# Tuning a minibinder against pyridoxamine 5'-phosphate oxidase

The target, from an Actinomycetota pyridoxamine 5'-phosphate oxidase: MDPAPRSREARLADTRARLENDIDVWVATASSRGGAPGLVPLSFDWDGASILLATGRSTPAGRNLRETGDVRLALGGLRDVVMIDGSVVEAPLDSLPEERWDAYAVRTGWDPRAAGPDYAAYVVTPTVIQAWREYPEIADRTLMKDGRWLD

The 66-residue starting binder: NEGEEKTFAVIVRGERVKVRYTAGERTYRVRARYRGKDFEFEVPRDPDADPLFFLHKKTREILKAS

The predicted pose of the binder on its target:
């Protein structure tokens, strides 16, 4: 027997806690020309509104994010899921405020700012967030829609 | 590119540590100075992978073990 579903309040709190505390995320991307999906892990930071990623501009992930402007992210585990759809903007590393990178470094334990122009920031604005643990939580899994939390 | 030195930073025990690395044919050579000691080590290179995702974790592990 599966345990009873968490309340919506608990799911919202647990999901926000992952955004506040986790430091790595699966990054799923598609090519603008079709083909196989990309899936790689990256470090991230969350500022309450957007997710900051950093990677090389010439990597498959960097190209896909820049060209499509879309991403799917996965946090948690396969039986304790958080899925995030978002729009993405590529930006030069030095175009973001120093404070944004300082927070990234405190969170993740490292700082890419000196990596040079081959590296870029990828700023993700979430549009849909879904979270669930097993079958009992599927029906009410949507926690954000159209960029707004469904409290 | 082979030979070009690049940098990033790691945070170890609350201290920001500058890390330098160069790409060789088969490895990255990583150098850092932390708490008065010099560290140098090599990590296998995959030219198709983002090196910093792996290098920062390995560097932090080595420095934290010192």
């Amino acid at each position: 027997m599966d345990p009873a579903p968490r309340s919506r309040e608990a799911r919202l709190a647990d999901t926000r806690a992952r955004l506040e505390n986790d430091i790595d995320v699966w990054v799923a991307t598609a090519s603008s020309r079709g083909g196989a999906p990309g899936l790689v892990p990256l470090s991230f930071d969350w500022d309450g509104a957007s997710i900051l990623l950093a990677t090389g501009r010439s990597t498959p992930a960097g190209r896909n994010l820049r060209e499509t402007g879309d991403v799917r992210l996965a946090l948690g585990g396969l039986r304790d899921v958080v899925m995030i759809d978002g729009s993405v903007v590529e930006a030069p590393l030095d175009s973001l405020p120093e404070e944004r990178w300082d927070a990234y470094a405190v969170r993740t334990g490292w700082d890419p700012r000196a990596a040079g122009p081959d590296y870029a920031a990828y700023v993700v604005t979430p549009t849909v967030i879904q979270a669930w643990r097993e079958y009992p939580e599927i029906a009410d899994r949507t926690l954000m829609k159209d960029g707004r939390w469904l409290d | 590119n082979e030979g070009e030195e690049k940098t990033f930073a790691v945070i170890v025990r609350g201290e920001r540590v500058k890390v330098r690395y160069t790409a060789g044919e088969r490895t990255y050579r990583v150098r850092a100075r932390y708490r008065g000691k010099d560290f140098e080590f090599e990590v296998p290179r995959d030219p198709d992978a983002d090196p910093l995702f792996f290098l920062h974790k390995k560097t932090r592990e080595i420095l934290k073990a010192s």

The site has two parts. The binder's first strand pairs with a target loop through backbone hydrogen bonds to Gly109 and Asp111. Its helix lies across target Asp24, Pro41, Leu42, Trp110 and Tyr119. All structures and effects here are computed, not measured.

## V10F

Binder Val10, in the first strand, only grazes target Gly109 and Trp110. The predicted call on V10F: it greatly reduces binding. No reliable pose emerges, perhaps because the ring cannot fit beside the paired backbones. The starting design remains the current lead.

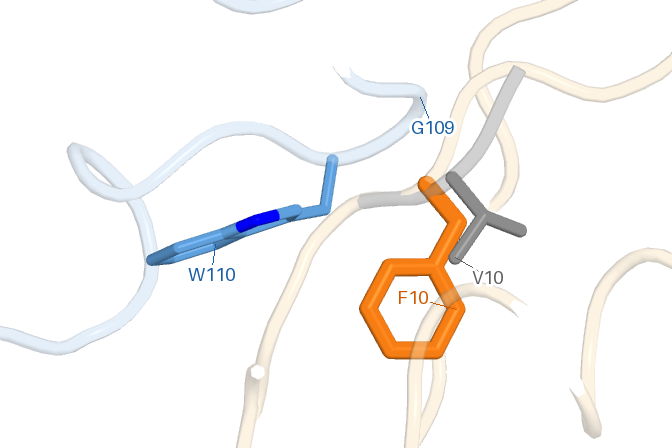
V10F near target Gly109 and Trp110, with the old side chain gray, the new one orange and target residues blue. In every panel, a dashed line is a polar contact in that particular model; only those that persist from model to model count as bonds in the text.

## F53K

Binder Phe53, in the helix, rests against target Asp24, Pro41 and Leu42. The binder with F53K is predicted to fall far short of the current lead. It has no convincing pose, suggesting that a charge complementary to Asp24 cannot replace the ring's packing.

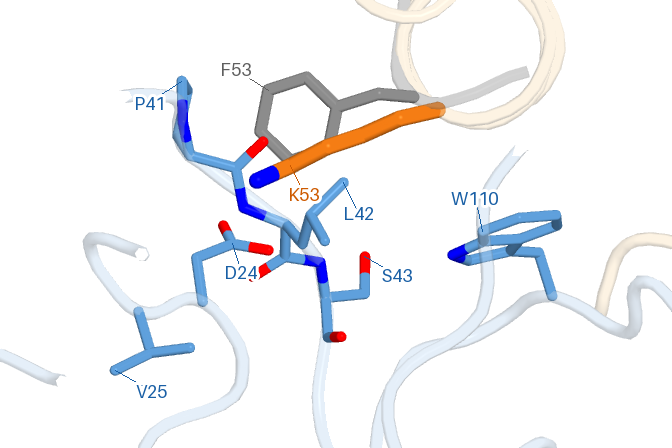
F53K laid onto the earlier design's pose, near target Asp24, Pro41 and Leu42.

## A9V

Binder Ala9 makes the strand's backbone hydrogen bond to target Asp111. Versus the current lead, A9V is predicted to be the stronger binder, and it carries forward. Valine keeps the bond and adds packing against Asp111. Its branched side chain may also steady the strand.

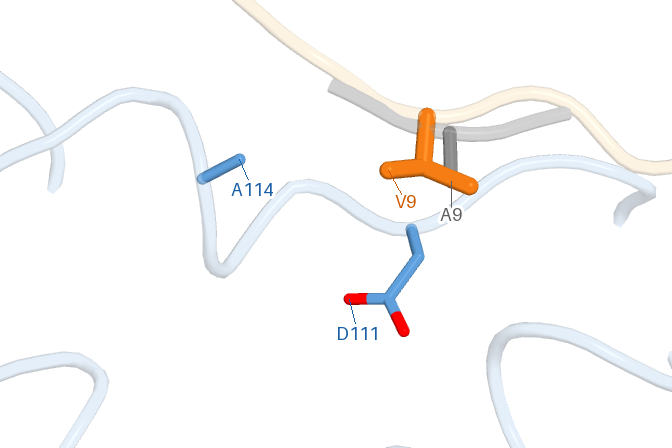
A9V beside target Asp111 and Ala114.

## I11R

Binder Ile11 sits against target Gly109 and pairs with its backbone. The I11R mutant is expected to bind less tightly than the current lead. Arginine keeps both contacts and reaches target Ala105 and Val106, but binder Arg16 stops packing against target Asp111. That loss, or arginine's weaker strand preference, may outweigh the extra reach.

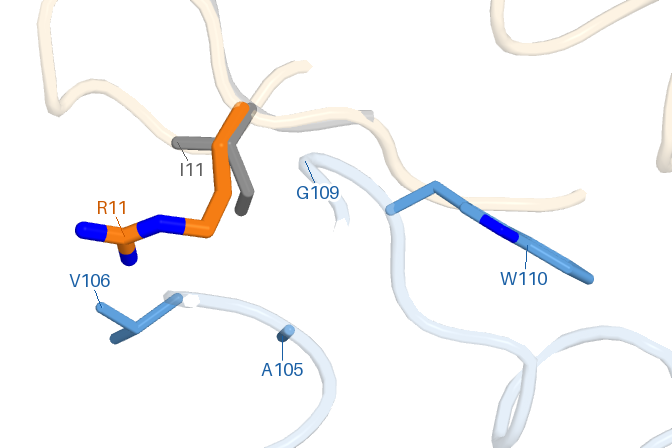
I11R with target Ala105, Val106, Gly109 and Trp110.

## F8W

Binder Phe8, also in the first strand, brushes target Trp110, Asp111 and Ala114. With F8W in place, modelled binding is looser. The indole does pack against Trp110, so the contacts don't explain the decline.

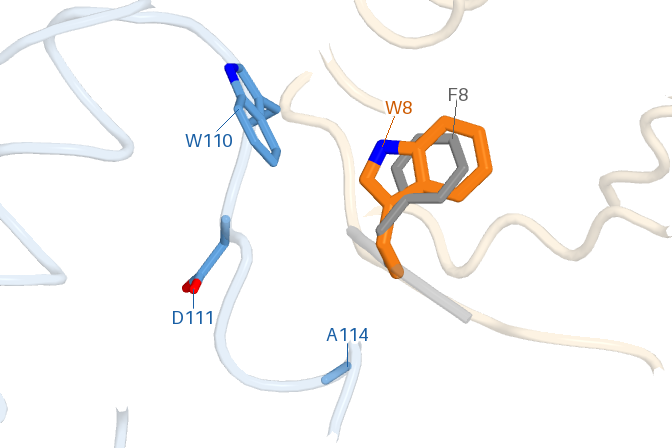
F8W near target Trp110, Asp111 and Ala114.

## F8R and F53W

Consider F8R with F53W, replacing the binder rings that skim target Trp110 and cover target Pro41 and Leu42. The pair badly hurts predicted binding. No dependable pose results, and neither mutation can be blamed alone.

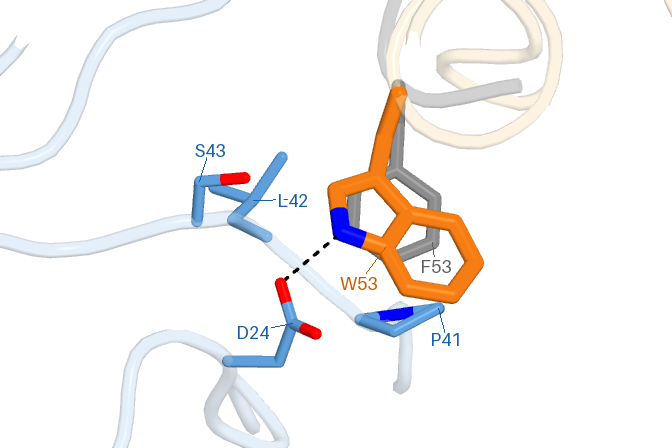
F53W with target Asp24, Pro41, Leu42 and Ser43.

## D50H and H56M

Binder Asp50, just before the helix, hydrogen-bonds to target Thr55 and Tyr119, while binder His56 bonds to and leans on target Trp110. The predicted call on D50H with H56M: binding drops sharply. The pose becomes uncertain. Losing those polar contacts is a plausible cause, though the two effects can't be separated.

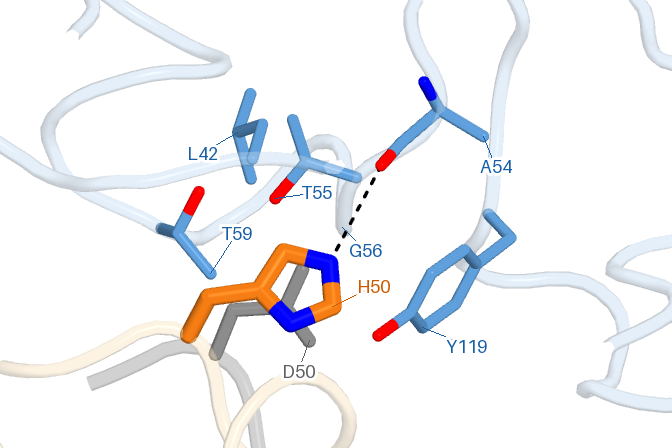
D50H near target Thr55, Gly56 and Tyr119.

## T7S and L55I

Binder Thr7, in the first strand, hydrogen-bonds to the backbone of target Ala114 and Ala115. Binder Leu55, in the helix, has no lasting target contact. The binder with T7S and L55I is predicted to outbind the current lead, and both mutations stay.

Ser7 keeps only the Ala115 bond, Ile55 remains off the interface, and binder Phe8 now settles against target Trp110. A subtle reseating, from either mutation, could explain the gain.

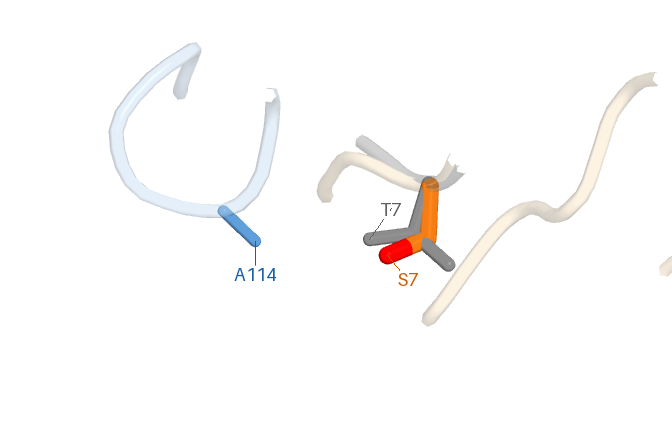
T7S beside target Ala114.

## R45K

Binder Arg45 sits in a loop without a stable target partner. Versus the current lead, R45K is predicted to be about equally good. Lysine also makes no lasting contact, which probably explains the tie. Arg45 stays.

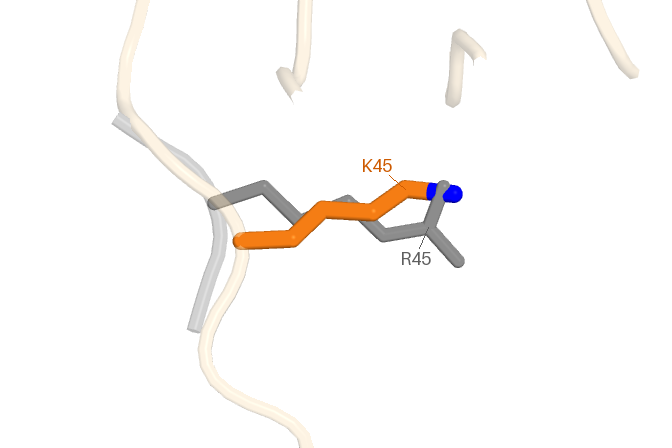
R45K, with no target residue close enough to draw.

## L52H

Binder Leu52, in the helix, nestles against target Trp110 and Tyr119. The L52H mutant is expected to bind far less tightly than the current lead.

Histidine touches both rings and adds a hydrogen bond to Tyr119. However, binder Lys6 loses its salt bridge to target Asp118, and binder Ser7 and His56 lose their hydrogen bonds to target Ala115 and Trp110. A flat, polar ring here may shift the whole binder.

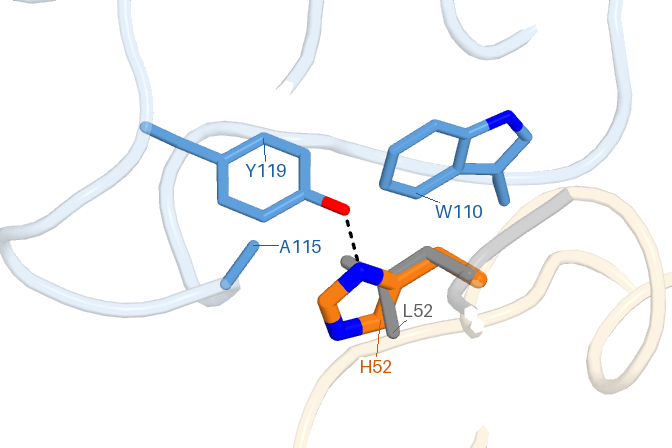
L52H with target Trp110, Ala115 and Tyr119.

## L52Y

L52Y puts a larger ring where the same leucine meets target Trp110 and Tyr119. Once it is in, modelled binding is much looser. Tyrosine also reaches target Ala115, but binder Ser7 loses its bond there and binder Phe8 comes off Trp110. As with histidine, the ring seems to disturb the binder's strand.

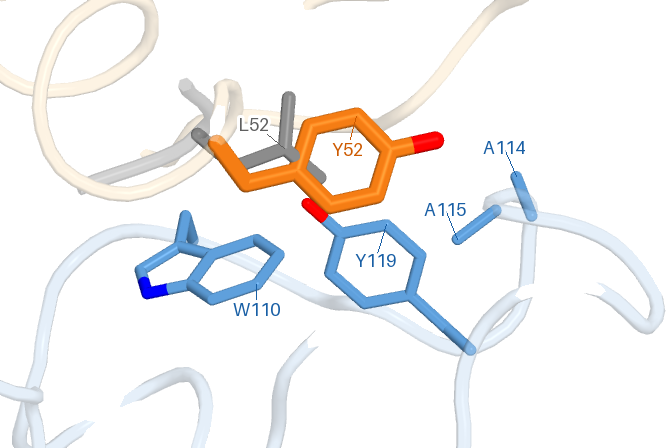
L52Y with target Trp110, Ala114, Ala115 and Tyr119.

## F8Y and F53W

Now take F8Y with F53W. Binder Phe8 lies on target Trp110, and Phe53 on target Asp24, Pro41 and Leu42. The pair severely hurts predicted binding. Trp53 keeps those neighbors, reaches target Ser43 and hydrogen-bonds to Asp24, while Tyr8 loses Trp110. Either that loss or Trp53's bulk could be responsible.

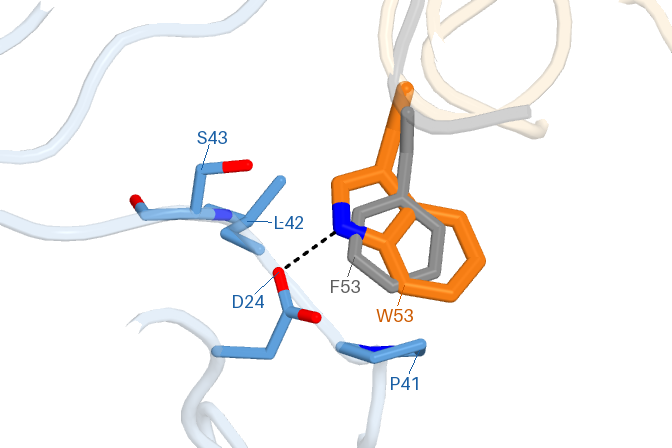
F53W against target Asp24, Pro41, Leu42 and Ser43.

## S7W and R16E

Binder Ser7 pairs with the backbone of target Ala115. Binder Arg16, in the second strand, forms a salt bridge with target Asp111, close to target Arg113. The predicted call on S7W with R16E: reduced binding.

Trp7 rests on target Ala114 but loses the backbone bond, Glu16 has no stable partner, and binder Val9 stops packing against Asp111. A new contact between binder Asp48 and target Pro60 apparently doesn't compensate.

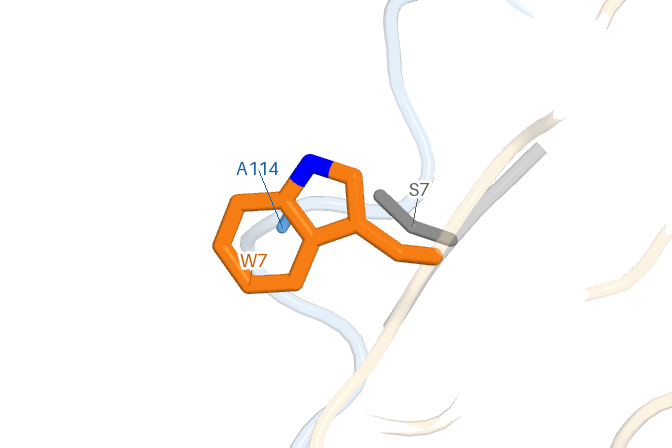
S7W beside target Ala114.

## R60L

Binder Arg60, in the helix, lies against target Gly109 and hydrogen-bonds to its backbone. The binder with R60L roughly matches the current lead in predicted binding, so Arg60 stays. Leucine keeps the packing without the bond, and binder Lys57 gains a salt bridge to target Asp24. The bond may be dispensable, or the bridge may offset it.

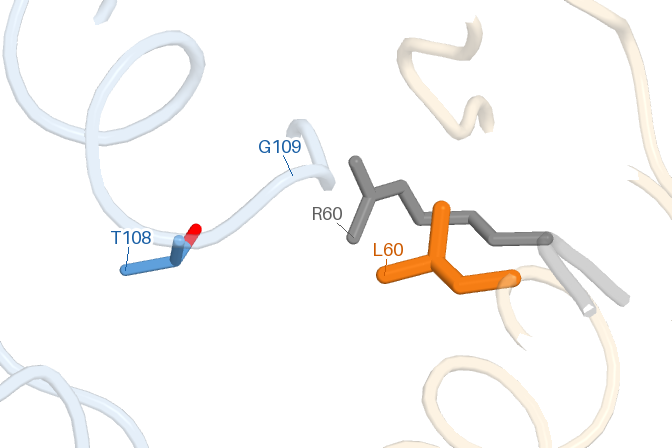
R60L near target Thr108 and Gly109.

## P51I and F53A

Binder Pro51 starts the helix and grazes target Tyr119, while Phe53 covers target Asp24, Pro41 and Leu42. Versus the current lead, P51I with F53A is predicted to be much the weaker binder. Ile51 holds no contact, and Ala53 merely brushes Tyr119. Uncovering that patch is a likely cause, though losing proline may also matter.

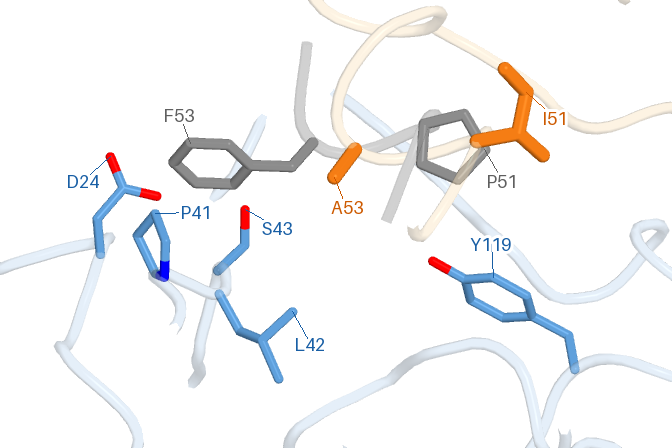
F53A and P51I with target Asp24, Pro41, Leu42 and Tyr119.

## L52E and F53L

Binder Leu52 and Phe53 together cover target Trp110, Tyr119 and the Pro41 patch. The mutant with L52E and F53L is expected to bind far less tightly than the current lead. It has no trustworthy pose. Burying a charge and removing a ring could both contribute.

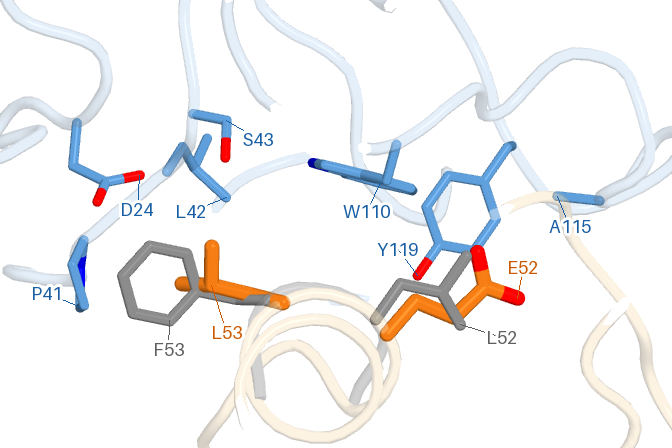
L52E and F53L near target Pro41, Leu42, Trp110 and Tyr119.

## P47D and H56T

Binder Pro47, in a loop, skims target Pro60, while His56 touches and hydrogen-bonds to target Trp110. Once P47D and H56T are in, modelled binding is tighter, and both carry forward.

Asp47 still only skims Pro60, and Thr56 packs against Trp110 without the bond. Binder Phe8 gains target Ala115, binder Val9 gains target Ala114, and binder Asp50 bonds to the backbone of target Gly56. Binder Ser7 and Arg60 lose their hydrogen bonds to the target. The binder seems to settle differently, but neither mutation can take sole credit.

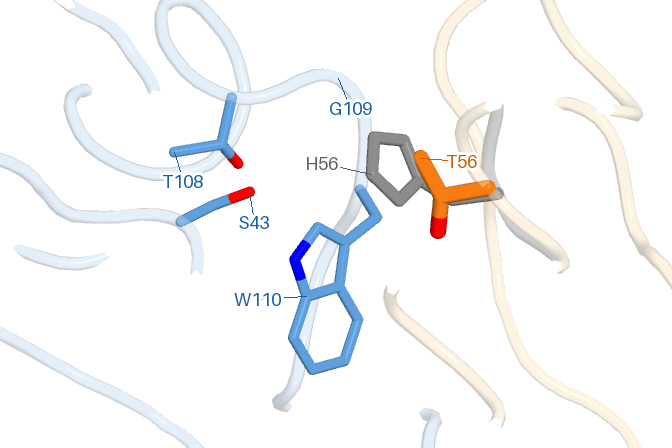
H56T with target Ser43, Thr108, Gly109 and Trp110.

## What this target wants

The best design combines T7S, A9V, P47D, L55I and H56T, and is predicted to bind far better than the start: NEGEEKSFVVIVRGERVKVRYTAGERTYRVRARYRGKDFEFEVPRDDDADPLFFITKKTREILKAS

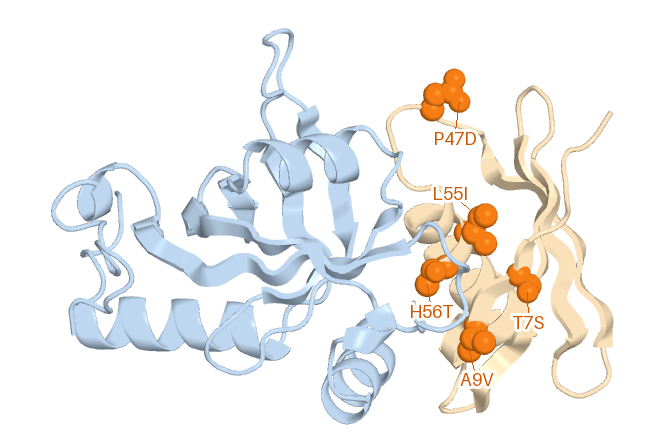
The final complex, target pale blue and binder pale orange, with side chains that differ from the start as orange spheres.

Along the binder's strand, the predictions favor branched hydrophobic residues, Val9 and Ile11, whose backbones pair with target Asp111 and Gly109. They prefer Phe8 to tryptophan beside target Trp110, and the best design retains the salt bridge from Arg16 to Asp111.

Around the helix, they favor binder Asp50 bonding to target Thr55 and Tyr119, Leu52 against target Trp110 and Tyr119, and Phe53 over target Pro41 and Leu42. Threonine suits position 56, at least alongside Asp47, while position 45 tolerates lysine and position 60 leucine.

The predictions argue against a bulky ring at binder position 10, arginine at 11, polar rings at 52 and lysine at 53. Every other Phe53 replacement also fares poorly, though always with a second mutation. Extra local contacts are a poor guide when they cost contacts elsewhere.